User: The target is a BolA family transcriptional regulator from Alphaproteobacteria: MSAMAAAIETKLREAFAPQSLIVRDVSANHAGHAGARPGGQTHFEVEIACAAFNGLNRLAMHRAVMGQLDDEFAGTLHALNIKAKGVTED
The starting nanobody is: QVQLVESGGGSVQAGGSLRLSCAASGYISLIVAMAWFRQAPGKGDERVAVIVISSGKTNYADSVKGRFTISQDNAKNTVYLQMNSLKPEDTALYYCASADLDGNNVAYSNWGQGTQVTVSS

Reply: The structures and binding outcomes here are a computer model's predictions, not measurements.

User: Numbering each chain sequentially, and taking this nanobody as the template, what do G103L, N104F and Y108N in its CDR3 do?

Reply: The mutant ranks lower. In the template, G103 grazes target R58 and H62, N104 hydrogen-bonds to target R58 and pairs its backbone with that of target I82, and Y108 rests on target H78. The model cannot place the mutant reliably, so its contacts are unknown, and no single mutation can be blamed.

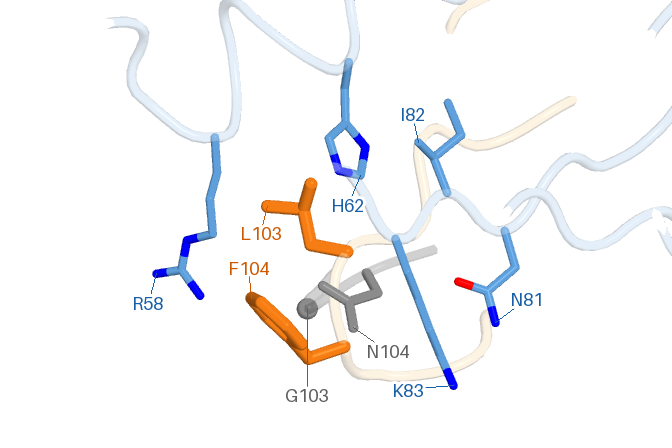
Binder mutations N104F and G103L near target R58, H62 and I82, with old side chains in gray, new ones in orange and target residues in blue. The close-ups each come from a single predicted structure, whose polar contacts are dashed; the text follows the consensus of the predictions, so the two can differ.

User: What about S54R and N59K in CDR2, with L101N in CDR3?

Reply: This is expected to be a weaker binder. Binder S54 has no steady contact, but N59 lies against target A74, and L101 against target L59 and H62. No dependable pose emerges. Making the leucine polar may cost nonpolar packing, though the added positive charges could also matter.

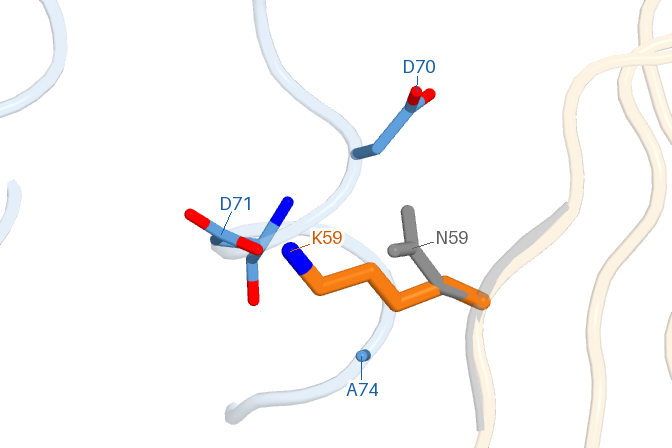
Binder N59K, laid onto the template's pose, beside target D70, D71 and A74.

User: And S29D alone, in CDR1?

Reply: It ranks about the same, so the template stays. Binder S29 only brushes target R63, while D29 forms a backbone hydrogen bond with it. No salt bridge appears despite the opposite charges, which may be why the acid adds nothing.

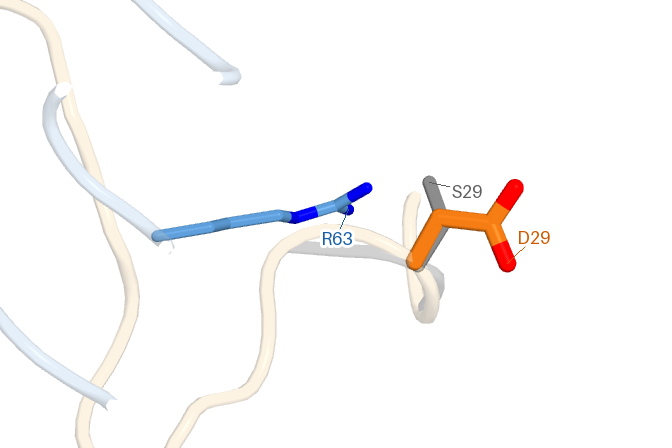
Binder S29D beside target R63, with the old binder laid onto the new pose.

User: How does L101K fare?

Reply: It is predicted to diminish binding. The leucine covers L59 and H62 on a target helix, and the lysine mutant has no convincing placement. A positive charge probably fits poorly beside the target's nonpolar L59 and positive R58.

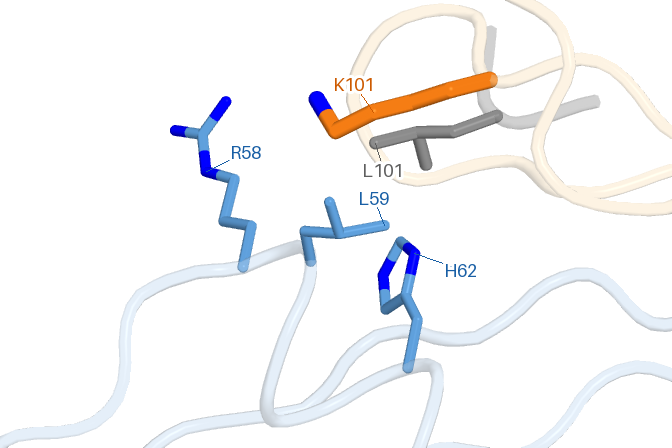
Binder L101K with target R58, L59 and H62.

User: What happens with Y108G?

Reply: By the model, this mutant is less likely to bind. Glycine removes the ring that leans on target H78, and the pose becomes uncertain. Lost packing and a floppier CDR3 are both plausible causes.

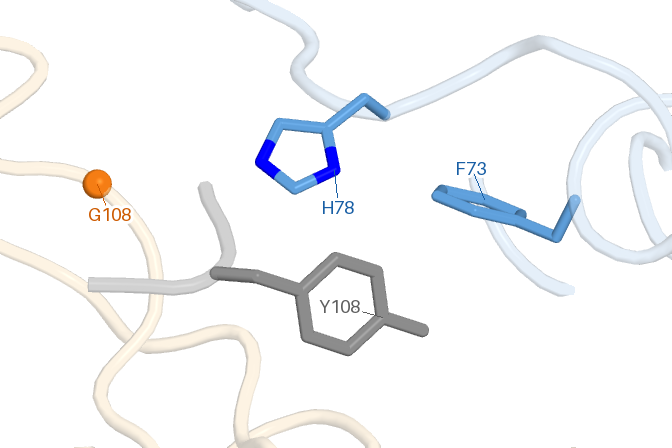
Binder Y108G, laid onto the template's pose, near target F73 and H78.

User: What about I31L in CDR1, together with N104A and N105I?

Reply: The combination ranks lower. Binder I31 makes no lasting contact, whereas N104 and N105 hydrogen-bond to target R58 and N81, respectively. Alanine and isoleucine side chains cannot make such bonds, which could explain the drop, but there is no trustworthy pose to confirm it.

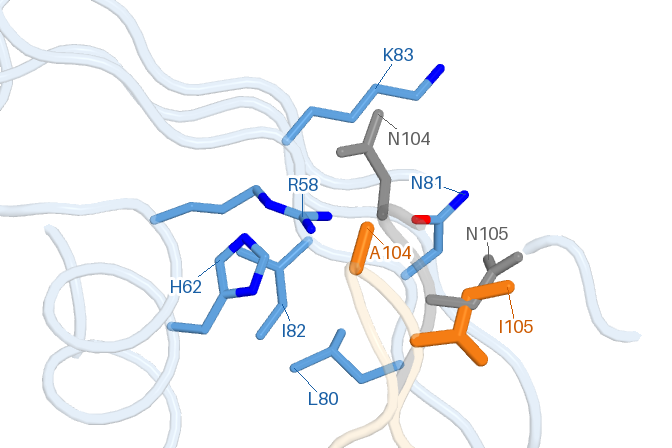
Binder N104A and N105I near target R58, N81 and I82.

User: And N104V by itself?

Reply: A weaker binder is expected. Binder N104 bonds to target R58 and pairs backbone to backbone with I82, on a target strand, while the valine mutant finds no clear pose. Valine keeps the backbone groups, so the likely problem is its side chain, which is branched and lacks the polar amide.

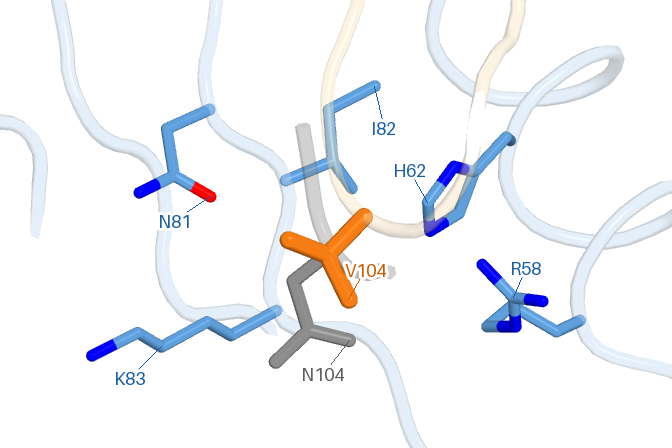
Binder N104V with target R58, H62 and I82.

User: What does A107S, also in CDR3, do?

Reply: It is predicted to boost binding, and this mutant becomes the template. Alanine and serine both sit against target A79, so the contacts do not explain the gain.

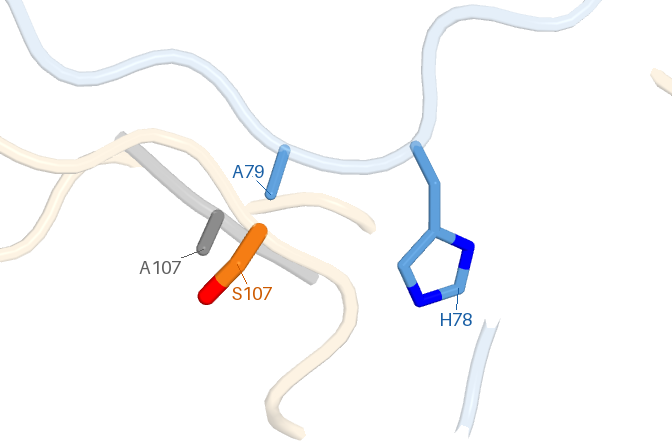
Binder A107S beside target H78 and A79.

User: What about S107T at the same position?

Reply: Threonine ranks lower, so serine stays. Both touch target A79. The extra methyl group may be awkward so close to the target strand, though the contacts show no difference.

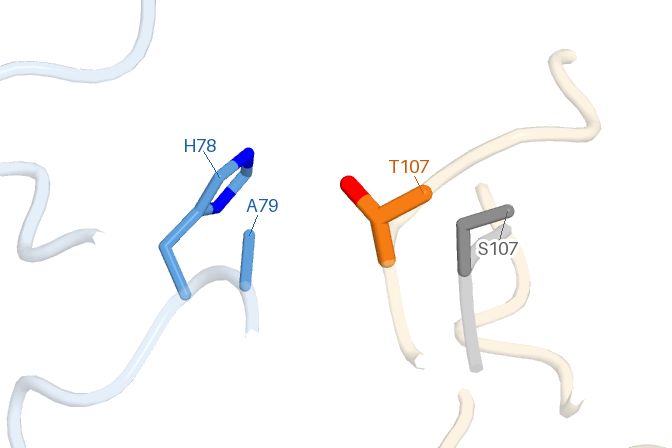
Binder S107T beside target H78 and A79.

User: How does G103P turn out?

Reply: The model makes it far less likely to bind. In the current template, G103 has a backbone hydrogen bond with target H62, and with proline no reliable pose is found. Proline restricts the backbone and lacks an amide hydrogen, so the loop may lose a shape that glycine allows. That would also fit the earlier mutant containing G103L.

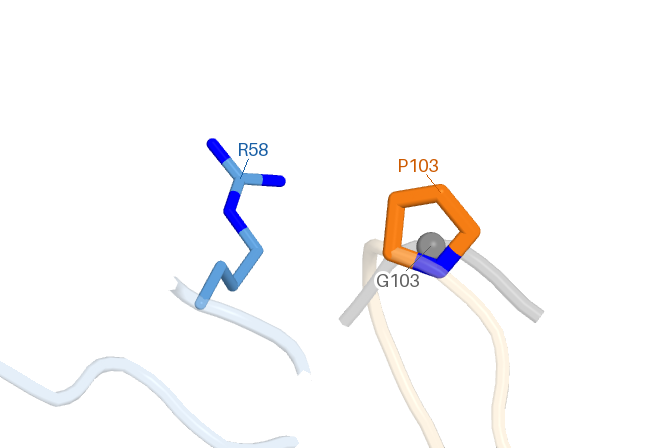
Binder G103P near target R58.

User: And V106F, further along CDR3?

Reply: It ranks far lower. Binder V106 nestles against target M66 and F73 while its backbone pairs with target L80. The mutant cannot be placed with confidence. Phenylalanine is also nonpolar, so the difficulty may be how this particular ring fits among its present neighbors.

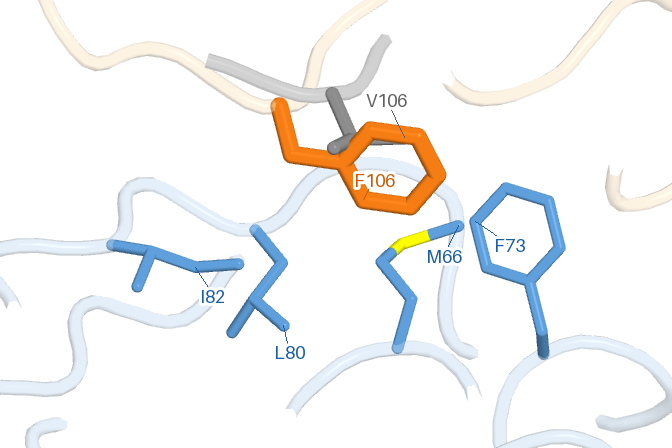
Binder V106F among target M66, F73, L80 and I82.

User: What do L101Q, N104H and Y108I do together?

Reply: They are predicted to diminish binding sharply. In the template, L101 contacts target H62, N104 contacts target H62 and I82, and Y108 contacts target H78. The mutant's pose is unresolved. Each position has already lost ground with a different single mutation, so any of them could contribute.

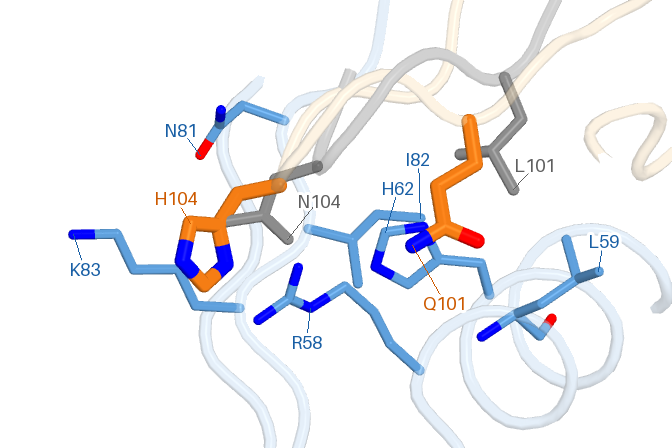
Binder N104H and L101Q near target R58, L59, H62 and I82.

User: What about S55H in CDR2?

Reply: This mutant is expected to bind more weakly. Binder S55 hydrogen-bonds to target D70, and the histidine version has no dependable placement. A small hydroxyl probably meets that carboxylate at a distance the bulkier ring cannot match.

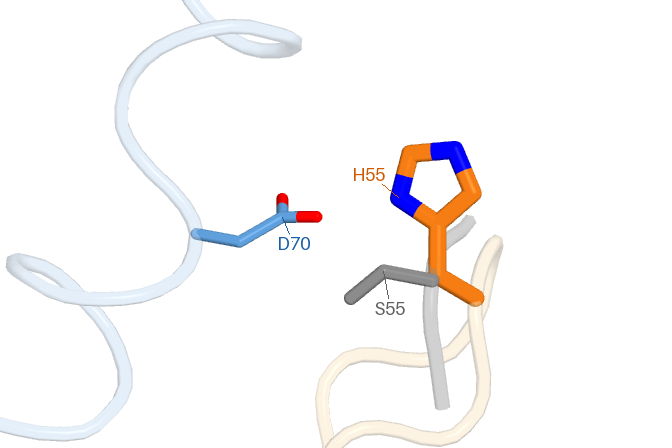
Binder S55H beside target D70.

User: And S54D, L101V and Y108F?

Reply: The mutant ranks lower. Binder S54 only skims target D70, whereas D54 forms a salt bridge with target R63. V101 touches target L59 as well as H62, and F108 packs against target F73 instead of H78, which it now holds through backbone hydrogen bonds.

The whole pose shifts, too. Binder I31 and V32 gain contacts with target R63, but V32 leaves target F73, and framework R47 trades bonds to the target backbone at A74 and G75 for one at F73. The rearrangement may cost more than the salt bridge supplies.

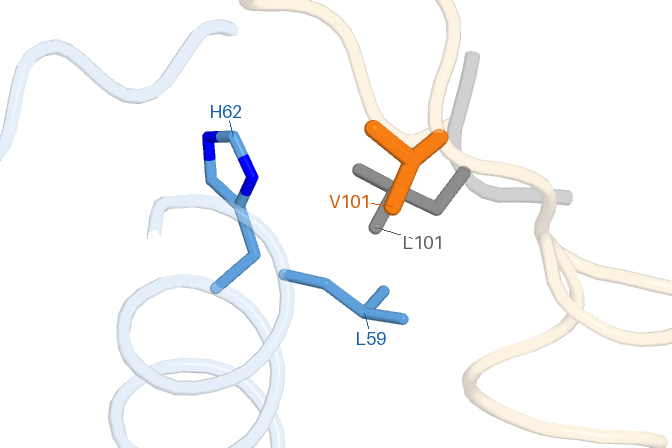
Binder L101V with target L59 and H62.

User: What if S54D comes with L30A and Y108I?

Reply: That is expected to be a much weaker binder. Template L30, in CDR1, lightly touches target L59 and R63, S54 is at the edge of target D70, and Y108 lies on target H78. The mutant has no credible pose. Losing the aromatic ring is a reasonable suspect given Y108G, but it is not isolated here.

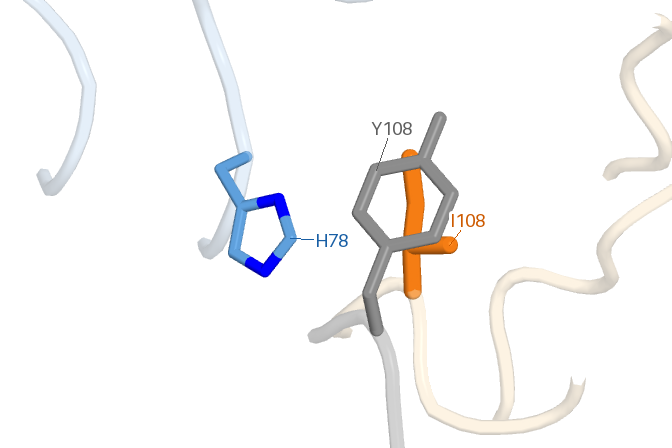
Binder Y108I beside target H78.

User: How about A99M, near the start of CDR3?

Reply: It ranks far higher and becomes the template. The alanine has no steady target contact, while methionine reaches target F73 and H78. Nearby, binder N104 switches from packing against target H62 to hydrogen-bonding with it. The long, flexible, nonpolar side chain likely fills space beside the target's rings that alanine leaves empty.

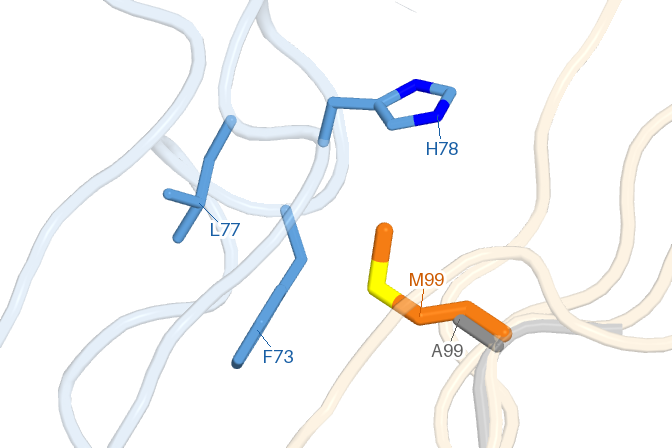
Binder A99M with target F73, L77 and H78.

User: What do V32Y in CDR1 and N105Y and V106W in CDR3 do?

Reply: Together they are predicted to boost binding, and all three enter the template. Y32 keeps valine's packing against target M66 and F73, and adds hydrogen bonds to target D70 and the M66 backbone. Y105 exchanges a hydrogen bond to target N81 for packing along target A79, L80 and N81. W106 retains target M66 and the backbone pairing with L80, leaves F73, and reaches I82 and H62, hydrogen-bonding to the latter.

Elsewhere, binder L30, R47 and G103 gain contacts with target L59, F73 and R58, respectively, while binder V52 and K57 lose some packing. Given V106F, size alone seems not to govern position 106. Tryptophan's ring NH or its changed neighbors may make the difference, but the credit cannot be divided.

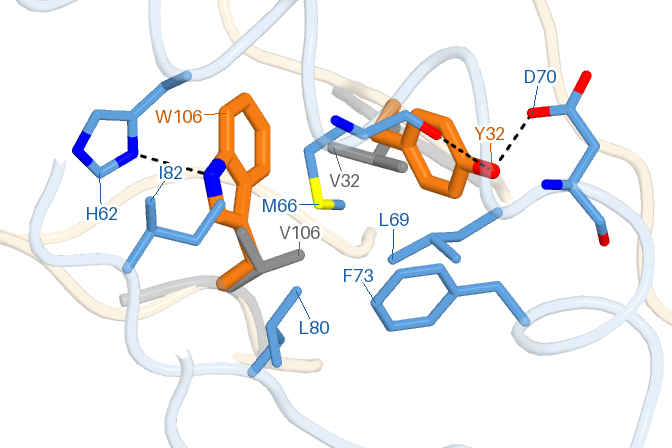
Binder V106W and V32Y among target H62, M66, D70, F73, L80 and I82.

User: And Y32R?

Reply: By the model, it is far less likely to bind. Arginine keeps the contacts with target M66 and makes a salt bridge with target D70, but no longer packs against target F73. Binder R47 also loses its bond to that residue's backbone. This suggests that covering F73 matters more here than pairing charges.

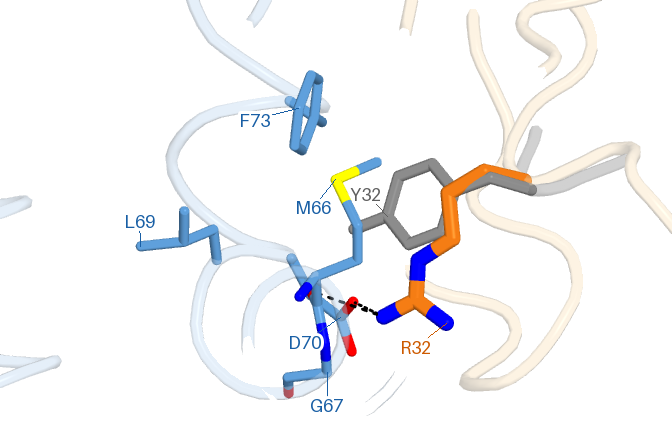
Binder Y32R with target M66, D70 and F73.

User: What about S29E, V52I and L101V, one in each CDR?

Reply: This mutant ranks higher and becomes the template. Binder V52 touches target D70, and the larger I52 also reaches target F73. E29 keeps serine's backbone hydrogen bond with target R63, and V101, like the leucine it replaces, only grazes target L59 and H62. Binder K57 and N104 regain packing against target D70 and H62, respectively. The added F73 contact is a plausible cause, though V52I is not tested alone.

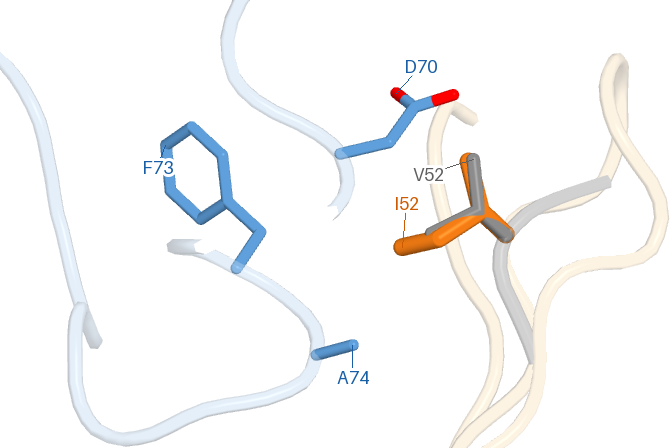
Binder V52I with target D70, F73 and A74.

User: Which design is best overall?

Reply: The current template, which ranks far higher than the start and has a confidently predicted interface. It carries S29E, V32Y, V52I, A99M, L101V, N105Y, V106W and A107S.

Its sequence is: QVQLVESGGGSVQAGGSLRLSCAASGYIELIYAMAWFRQAPGKGDERVAVIIISSGKTNYADSVKGRFTISQDNAKNTVYLQMNSLKPEDTALYYCASMDVDGNYWSYSNWGQGTQVTVSS

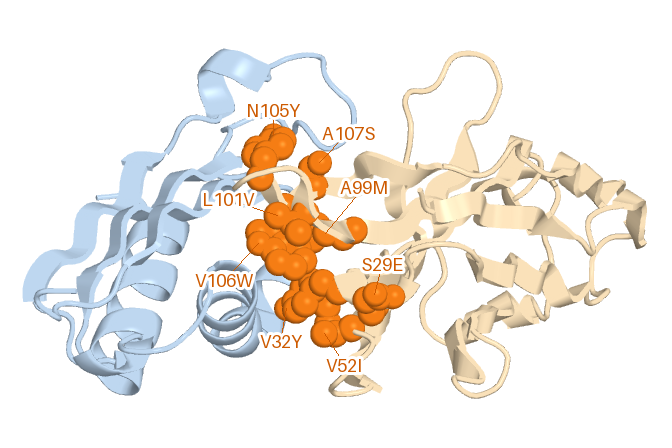
The whole final complex, with the target in pale blue, the binder in pale orange and side chains that differ from the start as orange spheres.

User: What does this target want from a binder?

Reply: The predictions favor nonpolar and aromatic coverage of target M66, F73 and H78. Methionine at binder position 99 is the clearest single gain, and tyrosines at 32 and 108 each outrank their single replacements. Binder I52, Y105 and W106 extend the packing, though their support comes from combined mutations.

They also favor a CDR3 that pairs with the target strand, through the backbones of binder N104 and W106 against target I82 and L80, with a flexible glycine at 103 and a small serine at 107. Polar contacts surround this core: binder S55 and Y32 bond to target D70, K57 forms a salt bridge with target D71, and R47 holds the target backbone from F73 to G75. Binder position 101 appears to suit leucine or valine.

The predictions disfavor lysine at binder position 101, proline at 103, valine at 104, threonine at 107, histidine at 55, and phenylalanine introduced alone at 106. They also disfavor giving up the ring at 108, or trading position 32's packing against target F73 for a salt bridge.